Antibody Fv variants against a Magnetococcales discoidin domain-containing protein

The target was a discoidin domain-containing protein from a Magnetococcales bacterium, or possibly one domain of it: MLPHRYWRIHITQSTFGATMQVCLYEVEMRGTIGGPDQCDGGVASASHRNDRAYRLFDNNPSEYWINGGPSEDSWFQYDFGAGHDVIVAEIKMLPRGWEESPEDFVLQWSDDGTHFTTVASWSGINDWIGGLEKLFVVPDPPPPPTPPPTTPPWQFRCSGGRVLWRGNPLPNGR

Starting Fv: VH: EVQLVESGGGLVQPGGSLRLSCAASGFTISDSPMHWVRQAPGKGLEWVGWIFGRFDRTDYADSVKGRFTISADTSKNTAYLQMNSLRAEDTAVYYCARHRGGSNSLGYWGQGTLVTVSS VL: DIQMTQSPSSLSASVGDRVTITCRASQDIDTELAWYQQKPGKAPKLLIYSATILESGVPSRFSGSGSGTDFTLTISSLQPEDFATYYCQQTKFSGRTFGQGTKVEIK

Co-folded model of the target and the binder:
Amino acid sequence: MLPHRYWRIHITQSTFGATMQVCLYEVEMRGTIGGPDQCDGGVASASHRNDRAYRLFDNNPSEYWINGGPSEDSWFQYDFGAGHDVIVAEIKMLPRGWEESPEDFVLQWSDDGTHFTTVASWSGINDWIGGLEKLFVVPDPPPPPTPPPTTPPWQFRCSGGRVLWRGNPLPNGR
Amino acid sequence: EVQLVESGGGLVQPGGSLRLSCAASGFTISDSPMHWVRQAPGKGLEWVGWIFGRFDRTDYADSVKGRFTISADTSKNTAYLQMNSLRAEDTAVYYCARHRGGSNSLGYWGQGTLVTVSS
Amino acid sequence: DIQMTQSPSSLSASVGDRVTITCRASQDIDTELAWYQQKPGKAPKLLIYSATILESGVPSRFSGSGSGTDFTLTISSLQPEDFATYYCQQTKFSGRTFGQGTKVEIK
Repeated sequence: MLPHRYWRIHITQSTFGATMQVCLYEVEMRGTIGGPDQCDGGVASASHRNDRAYRLFDNNPSEYWINGGPSEDSWFQYDFGAGHDVIVAEIKMLPRGWEESPEDFVLQWSDDGTHFTTVASWSGINDWIGGLEKLFVVPDPPPPPTPPPTTPPWQFRCSGGRVLWRGNPLPNGR
Repeated sequence: EVQLVESGGGLVQPGGSLRLSCAASGFTISDSPMHWVRQAPGKGLEWVGWIFGRFDRTDYADSVKGRFTISADTSKNTAYLQMNSLRAEDTAVYYCARHRGGSNSLGYWGQGTLVTVSS
Repeated sequence: DIQMTQSPSSLSASVGDRVTITCRASQDIDTELAWYQQKPGKAPKLLIYSATILESGVPSRFSGSGSGTDFTLTISSLQPEDFATYYCQQTKFSGRTFGQGTKVEIK
């Protein structure tokens, strides 16, 4: 696991459906499994109801965030601040009820606040009980693939030869 | 594209029963909460109850609990309101409605069907 | 069940007037409130959801405000087609309670 500045949950479906809203009382982002919440001193934001995003991270279980929009386009995040990158190993979510709780969602990170990378996903989460938290352990990412050795161009076979596909999926190798 | 069409309204005597239907198109009925709302002549809107077929969950207004039952048949894409032990105060236009995407507010409504409970 | 108190029960106004309708919840509903317009012989039409968000196709002269227990629907410049009854509805609790309605009449 590597530390990052921004951590986002992006929701693709709630228990009421992808076109229905999503609601939570609290979210914690922990640096170790069973460890303390790290969401302190940073800035909460969200795709919807951004003025209420702080409720997710303030450890006040009496107030909820409800996005007021479709869950399929909903996200919330925490900016830990420049120079305050953290590792996220476990997520806690405190639901309002069985209704409108996250069913399908991903954990993402960013270092610039605009380009996000998904590191974990959960789906089919539909056994929520209001007031009963759920914990989601973030799996360790596999190490990045080692780049293949650079082969000088004059060693490539053209036409009738074979050039090995780069070890990385063609993120843009069109 | 989303359409709701109620049917089954009519004249019924006190103590009688009637079943209303809400035929849905443009979505799968069990995948969205479905509501019944009624309006007595010259009066305001009154929520009756709802069903979310995916989890087989229902709830009802106190005024109809124990007398009315909401169900759904996914194979016919239709919700039902079974009304038993009908009273004069149940006289109303009955609407079915579905959640707007992105909120629990009611974005889609049928045209309504009139139920008259009279001797 | 939660009570929704709507005020006034009716009002008369001229085309171009600013119209304000209020709705009070007996319990905190945060922003989980909807506003509907209903014309005679028609089903209700959703105007505003989540207290402040305008439904698609609703004219910008309609606006909603408030949170907690006190909410307002405003029509900034009343038009002839706005002659209708308006309802608020709480959308937080399962009871989905409506206000009693406000009839808006054009002078």

All structures and effects described here came from computational prediction, not measurement, and may not reflect real binding.

The first variant carried H:P33V in CDR-H1, where the proline packed against target F16. (H: and L: mark the antibody's heavy and light chains, target residues have no prefix, and each chain is numbered sequentially.) The substitution appeared to have no real effect on predicted binding, so the starting design remained the incumbent, the best design so far. Valine also lay against F16, although H:W50 lost its contact with W98. Either small nonpolar side chain could probably serve beside this aromatic ring.

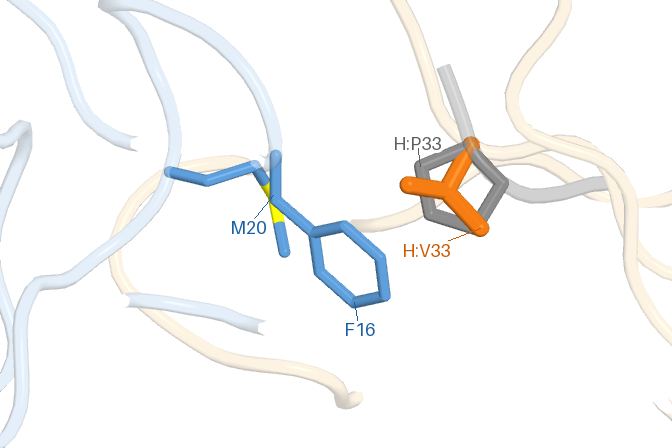
H:P33V beside F16 and M20, with the old side chain in gray, the new one in orange and target residues in blue. Throughout, dashed lines are the polar contacts of just the one model drawn; the description keeps to bonds found in a majority of the models.

L:D30E lengthened a CDR-L1 aspartate that formed salt bridges with R52 and R55 and rested against Y64. Under this substitution, predicted binding was far worse, and it was dropped. The variant could not be placed reliably on the target, leaving no new contacts to inspect. Since the charge was unchanged, the extra methylene may have put the carboxylate out of register with the two arginines.

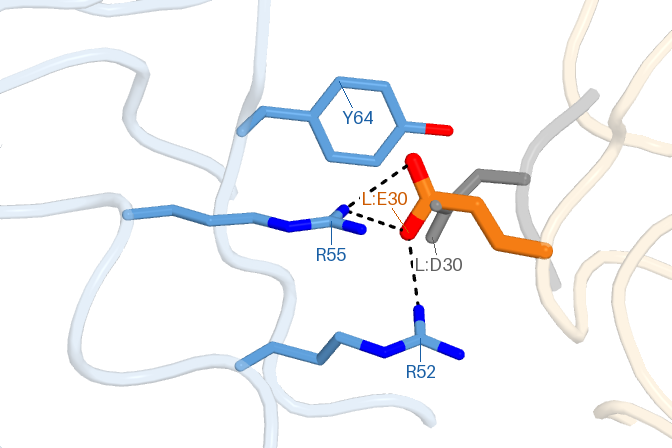
L:D30E with target residues R52, R55 and Y64.

H:G102P and L:K92N were tried together. The CDR-H3 glycine made backbone-to-backbone hydrogen bonds with T19 and G69, and the CDR-L3 lysine lay against Y64. Modelled target engagement fell sharply relative to the incumbent, and neither substitution was kept. No dependable bound structure emerged. Proline lacks an amide hydrogen and restricts the backbone, which could have disrupted the glycine's bonds, but shortening the lysine might also have contributed.

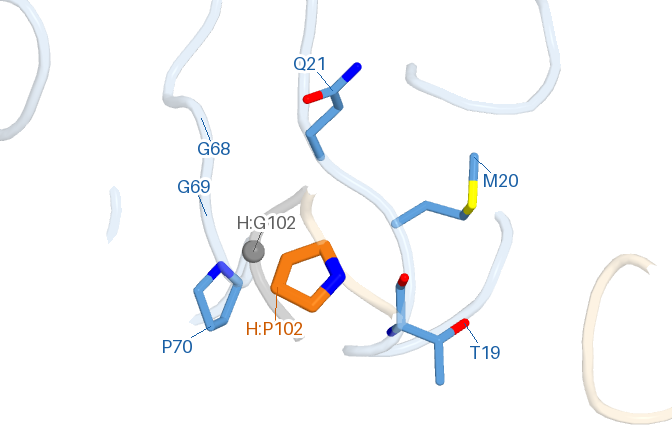
H:G102P among target residues T19, M20, Q21, G68, G69 and P70.

The next variant combined L:T31E in CDR-L1 with L:G95S in CDR-L3. The threonine touched and hydrogen-bonded to R49, while the glycine had no consistent target contact. The pair appeared to improve predicted binding and became the incumbent. L:E31 formed salt bridges with R49 and R52, while L:D30 lost its own bridge to R52 and L:S95 found no stable partner. An added acid facing the arginine cluster was a plausible explanation, though neither substitution was tested alone.

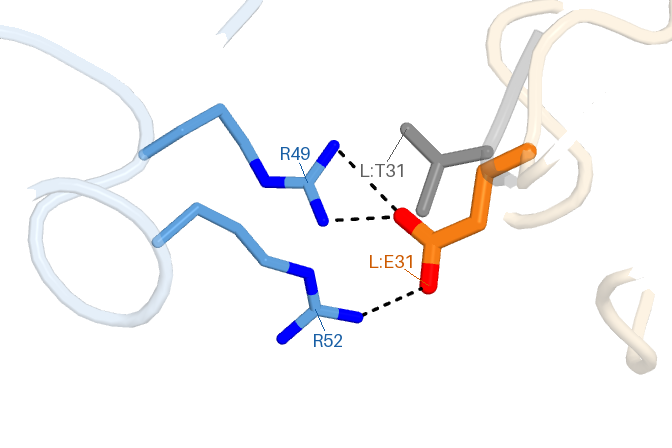
L:T31E with target residues R49 and R52.

H:S32E was paired with L:E32G. The CDR-H1 serine only grazed F16 and T19. The CDR-L1 glutamate packed against and hydrogen-bonded to Y64, formed a salt bridge with target R96, and sat near the like charge of E100. Under these substitutions, expected binding was far worse, and the incumbent stood. The bound arrangement was too uncertain to interpret. Losing the Y64 and R96 interactions may have outweighed any relief of repulsion, but the new heavy-chain acid could also have been responsible.

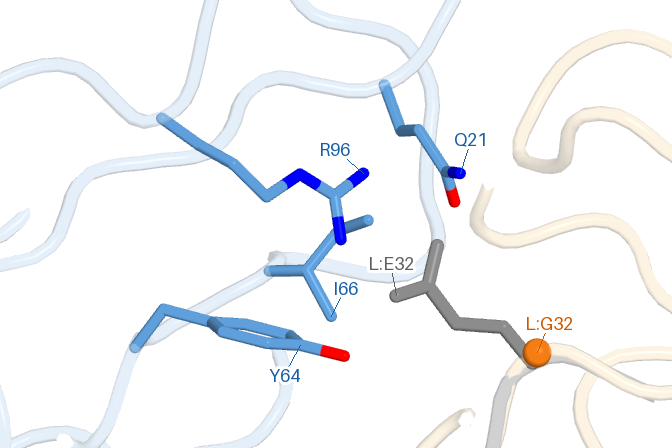
L:E32G, with the variant superimposed on the earlier design's pose, beside target residues Q21, Y64, I66 and R96.

H:N104Y replaced a CDR-H3 asparagine that hydrogen-bonded to E100. Computed engagement was reduced relative to the incumbent, so the asparagine stayed. Tyrosine packed against F16 and E100 without that hydrogen bond, and H:G102 exchanged its backbone bond to G69 for one to Q21. The large ring seemed to cost a useful polar contact and shift the loop.

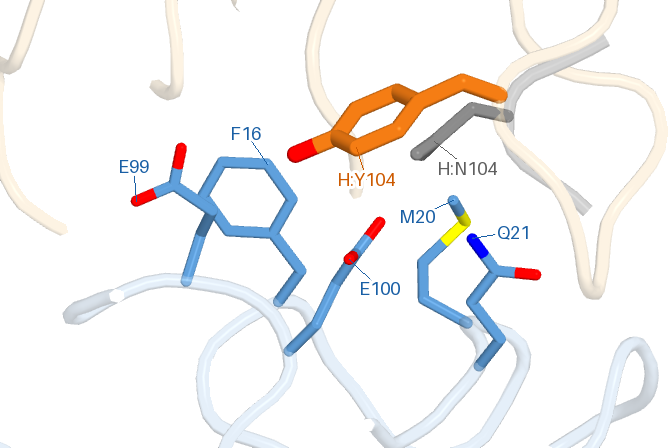
H:N104Y among target residues F16, M20, Q21, E99 and E100.

H:R54K changed a CDR-H2 arginine that formed a salt bridge with E103 and a hydrogen bond to the S14 backbone. The substitution appeared to impair predicted binding and was not retained. Lysine preserved the salt bridge but lost the backbone bond. Positive charge alone was probably insufficient here, since arginine's broad guanidinium group can reach two partners more easily than a single amine.

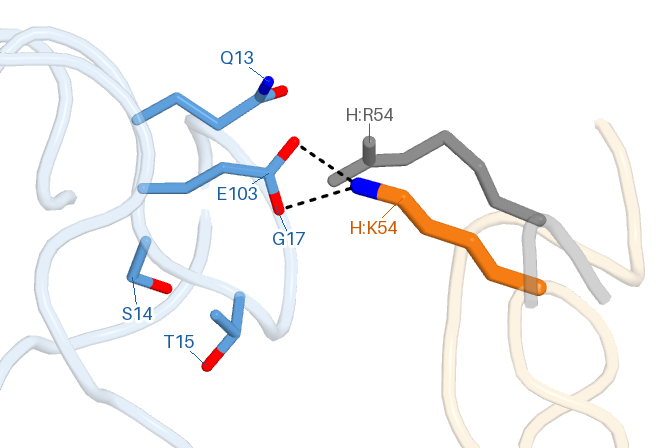
H:R54K with target residues Q13, S14, T15, G17 and E103.

H:F55H and L:K92Y altered a CDR-H2 phenylalanine lying against W98 and N126 and the lysine beside Y64. Under this pair, predicted binding was essentially unaffected, and the incumbent was unchanged. Histidine kept the packing and added hydrogen bonds to E103 and N126, while tyrosine touched Y64 and target R96. Among other shifts, H:F52 traded W98 for G17, L:D30 gained a hydrogen bond to Y64, and L:E32 stopped packing against that ring. The gains and losses may have offset each other.

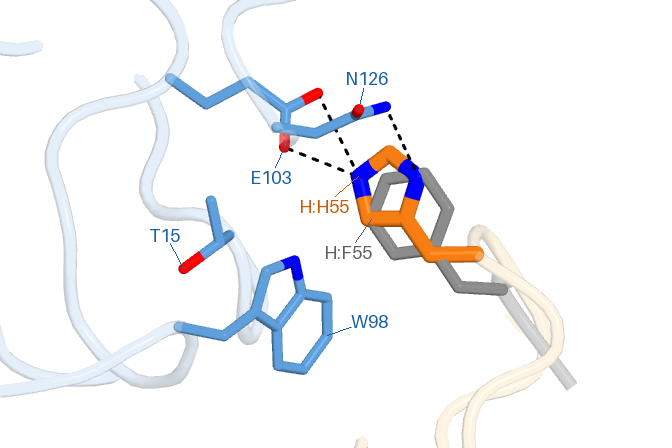
H:F55H with target residues T15, W98, E103 and N126.

H:F55H was then combined with L:E31D, changing the same phenylalanine at W98 and N126 along with the glutamate that bridged R49 and R52. Modelled engagement improved, and both substitutions entered the incumbent. Histidine again hydrogen-bonded to E103 and N126, and it packed against T15, W98 and N126. Aspartate kept both salt bridges. In CDR-H2, H:W50 also gained contact with E99, H:F52 reached G17, and H:R54 hydrogen-bonded to Q13. A ring with polar atoms may have suited this mixed surface, and a shorter acid may have held the arginines with less loss of flexibility. Neither could take sole credit, particularly as the histidine had brought no net gain alongside L:K92Y.

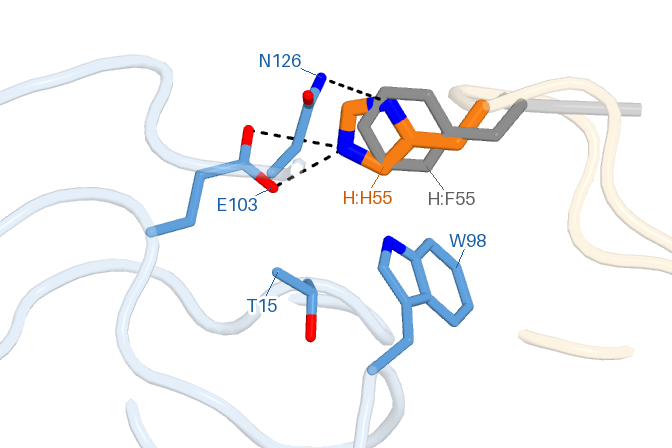
H:F55H beside target residues T15, W98, E103 and N126.

H:F52Y came with L:R96A. The CDR-H2 phenylalanine covered T15, F16 and G17, and the CDR-L3 arginine formed a salt bridge with E99. Together they appeared to leave predicted binding about the same, and neither was adopted. Tyrosine packed against F16 and W98 and hydrogen-bonded to the G17 backbone, while alanine made no lasting contact. H:W50 lost E99 and H:R54 lost its bonds to Q13 and S14, but L:S94 reached F16 and the L:K92 backbone bonded to target R96. The E99 salt bridge thus seemed dispensable, at least when other contacts could compensate.

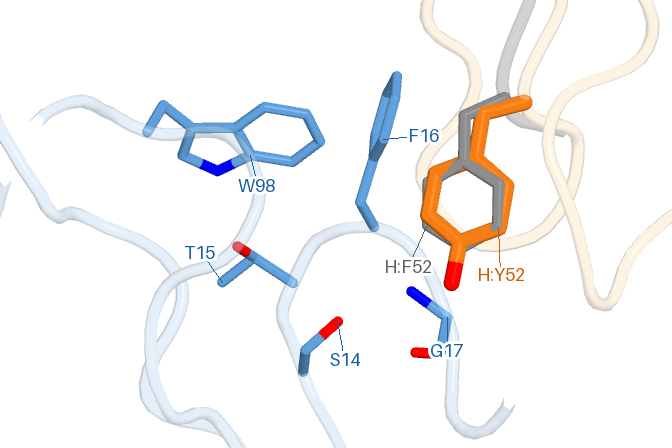
H:F52Y among target residues S14, T15, F16, G17 and W98.

H:G101D added a side chain to a CDR-H3 glycine that only brushed T19. Under this substitution, computed binding was better, and the variant became the incumbent. Aspartate packed against T19, H:R98 gained a hydrogen bond to the same threonine, and H:N104 gained contact with M20. The acid formed no salt bridge with the target, so the benefit probably came from a closer fit of the loop around T19 and M20.

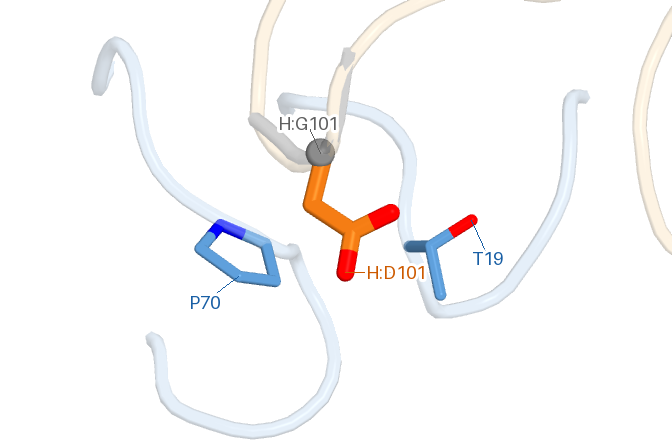
H:G101D with target residues T19 and P70.

H:H99Y replaced a histidine in the same loop that hydrogen-bonded to T19 and rested against M20. Predicted engagement was lower than the incumbent's, and the variant was set aside. Tyrosine packed against F16 and M20 but made no bond to T19. The contacts of H:R98 with T19, H:N104 with M20 and L:K92 with target R96 also disappeared. The larger ring likely disturbed the fit around T19 by more than its extra packing could repay.

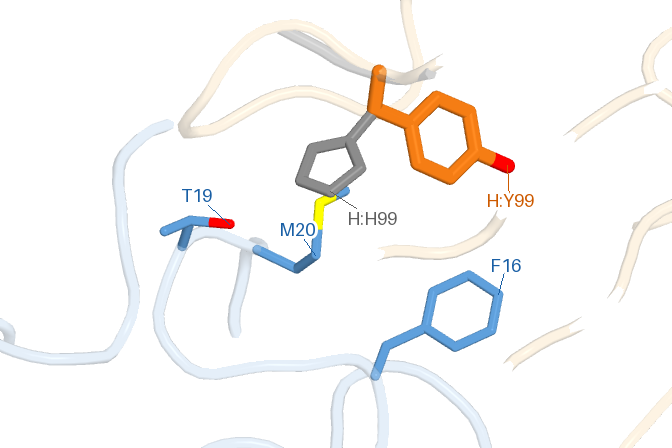
H:H99Y with target residues F16, T19 and M20.

H:W50E put an acid in place of the CDR-H2 tryptophan that lay against F16 and E99. This appeared to weaken modelled binding, and the tryptophan was kept. Glutamate made no persistent target contact. H:P33 lost F16, H:F52 lost G17 and H:R54 lost its bond to Q13, although the H:D31 backbone gained bonds to A18 and T19. The indole probably helped enclose F16, a role poorly suited to a smaller, charged side chain, especially near the acidic E99.

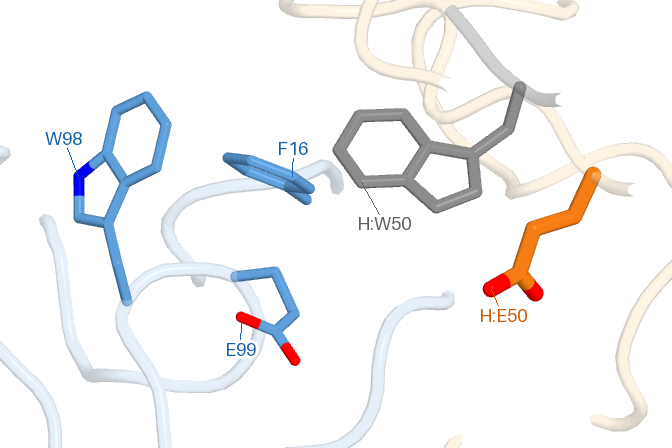
H:W50E with target residues F16, W98 and E99.

H:H99Y was next paired with H:S103N, changing the histidine at T19 and M20 and a CDR-H3 serine that skimmed M20 and Q21. Under the pair, expected binding was worse, so the incumbent held. Asparagine hydrogen-bonded to Q21, and tyrosine again packed against F16 and M20. The T19 bonds from H:H99 and H:R98 were both lost, and H:D59 came close to the like charge of E99. The new Q21 bond apparently could not make up for the tyrosine.

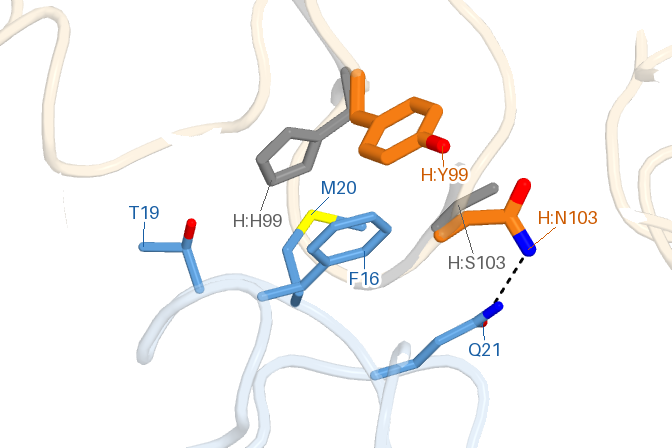
H:H99Y and H:S103N among target residues F16, T19, M20 and Q21.

Another variant joined H:S32H to H:H99Y. The serine had only marginal contact with T19, while the original histidine bonded to T19 and touched M20. Predicted engagement was comparable to the incumbent's, and the pair was not carried forward. Tyrosine made its usual F16 and M20 contacts, and the new H:H32 packed against T19. Because H:H99Y alone had fared worse, H:S32H seemed to compensate, perhaps by supplying contact with T19 from CDR-H1. Its effect without the tyrosine was not tested.

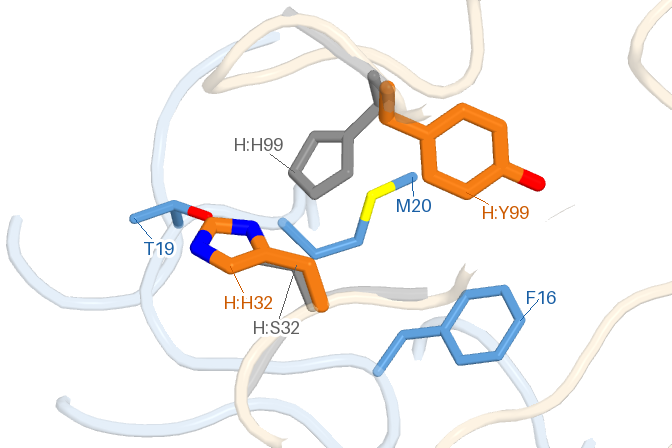
H:H99Y and H:S32H with target residues F16, T19 and M20.

H:S30R and H:S103N replaced two serines, the first in CDR-H1 with no regular target partner and the second at the fringe of M20 and Q21. They appeared to make little difference to computed binding, and the incumbent stayed. Arginine found no partner either, and asparagine only brushed M20 and Q21, this time without the hydrogen bond. Both positions were probably too peripheral for these substitutions to matter.

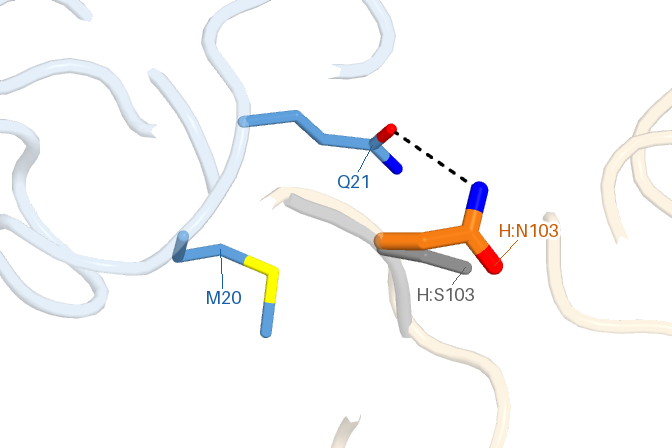
H:S103N with target residues M20 and Q21.

H:S30R was also combined with H:H99Y, changing the non-contacting serine and the histidine that engaged T19 and M20. Under these substitutions, predicted binding was worse, and they were discarded. Arginine again made no sustained contact, while tyrosine packed against F16 and M20 without bonding to T19. H:R98 lost T19 and H:N104 lost M20, as with H:H99Y alone, which pointed to the tyrosine as the likely cause.

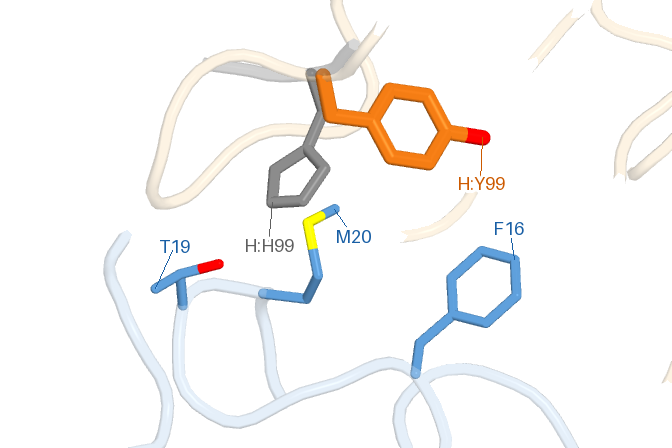
H:H99Y beside target residues F16, T19 and M20.

The best design overall was the incumbent established by H:G101D. It differed from the start by H:F55H, H:G101D, L:T31D (reached through glutamate) and L:G95S. Its interface was modelled with confidence, and its predicted binding was far better than that of the starting Fv.

Final Fv: VH: EVQLVESGGGLVQPGGSLRLSCAASGFTISDSPMHWVRQAPGKGLEWVGWIFGRHDRTDYADSVKGRFTISADTSKNTAYLQMNSLRAEDTAVYYCARHRDGSNSLGYWGQGTLVTVSS VL: DIQMTQSPSSLSASVGDRVTITCRASQDIDDELAWYQQKPGKAPKLLIYSATILESGVPSRFSGSGSGTDFTLTISSLQPEDFATYYCQQTKFSSRTFGQGTKVEIK

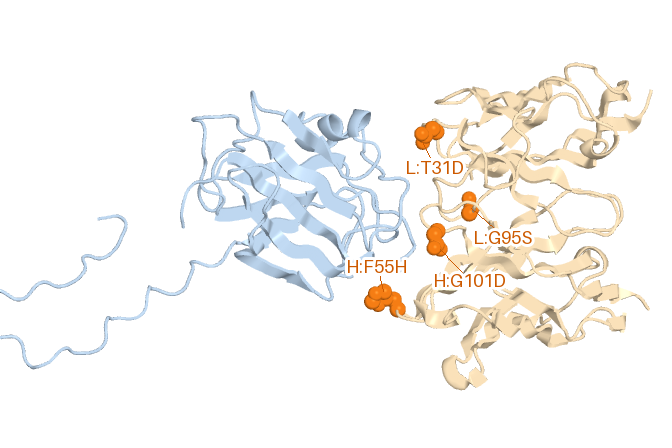
The whole final complex, with the target in pale blue, the binder in pale orange and the side chains that differ from the start as orange spheres.

Taken together, the predictions favored an acidic CDR-L1 facing the target's arginines. Aspartate at L:30 met R52 and R55, an acid at L:31 met R49 and R52, and glutamate at L:32 met R96 and Y64. Around F16 and W98 they favored nonpolar packing, with a small side chain at H:33, tryptophan at H:50 and an aromatic ring at H:52. Beside this patch, arginine at H:54 reached both E103 and the S14 backbone, and histidine at H:55 combined packing with hydrogen bonds, though its own contribution was never isolated. At T19 and M20 they favored a closely fitted, polar CDR-H3 built from H:R98, H:H99, H:D101, H:G102 and H:N104.

The predictions argued against lengthening L:D30 or replacing H:R54 with lysine, even though both preserved charge. They also disfavored an acid at H:50, tyrosine at H:104, and tyrosine at H:99 without compensation near T19. Proline at H:102 and glycine at L:32 remained suspect, though each was seen only alongside a second substitution. Extra bulk in CDR-H3 tended not to pay when it displaced existing hydrogen bonds.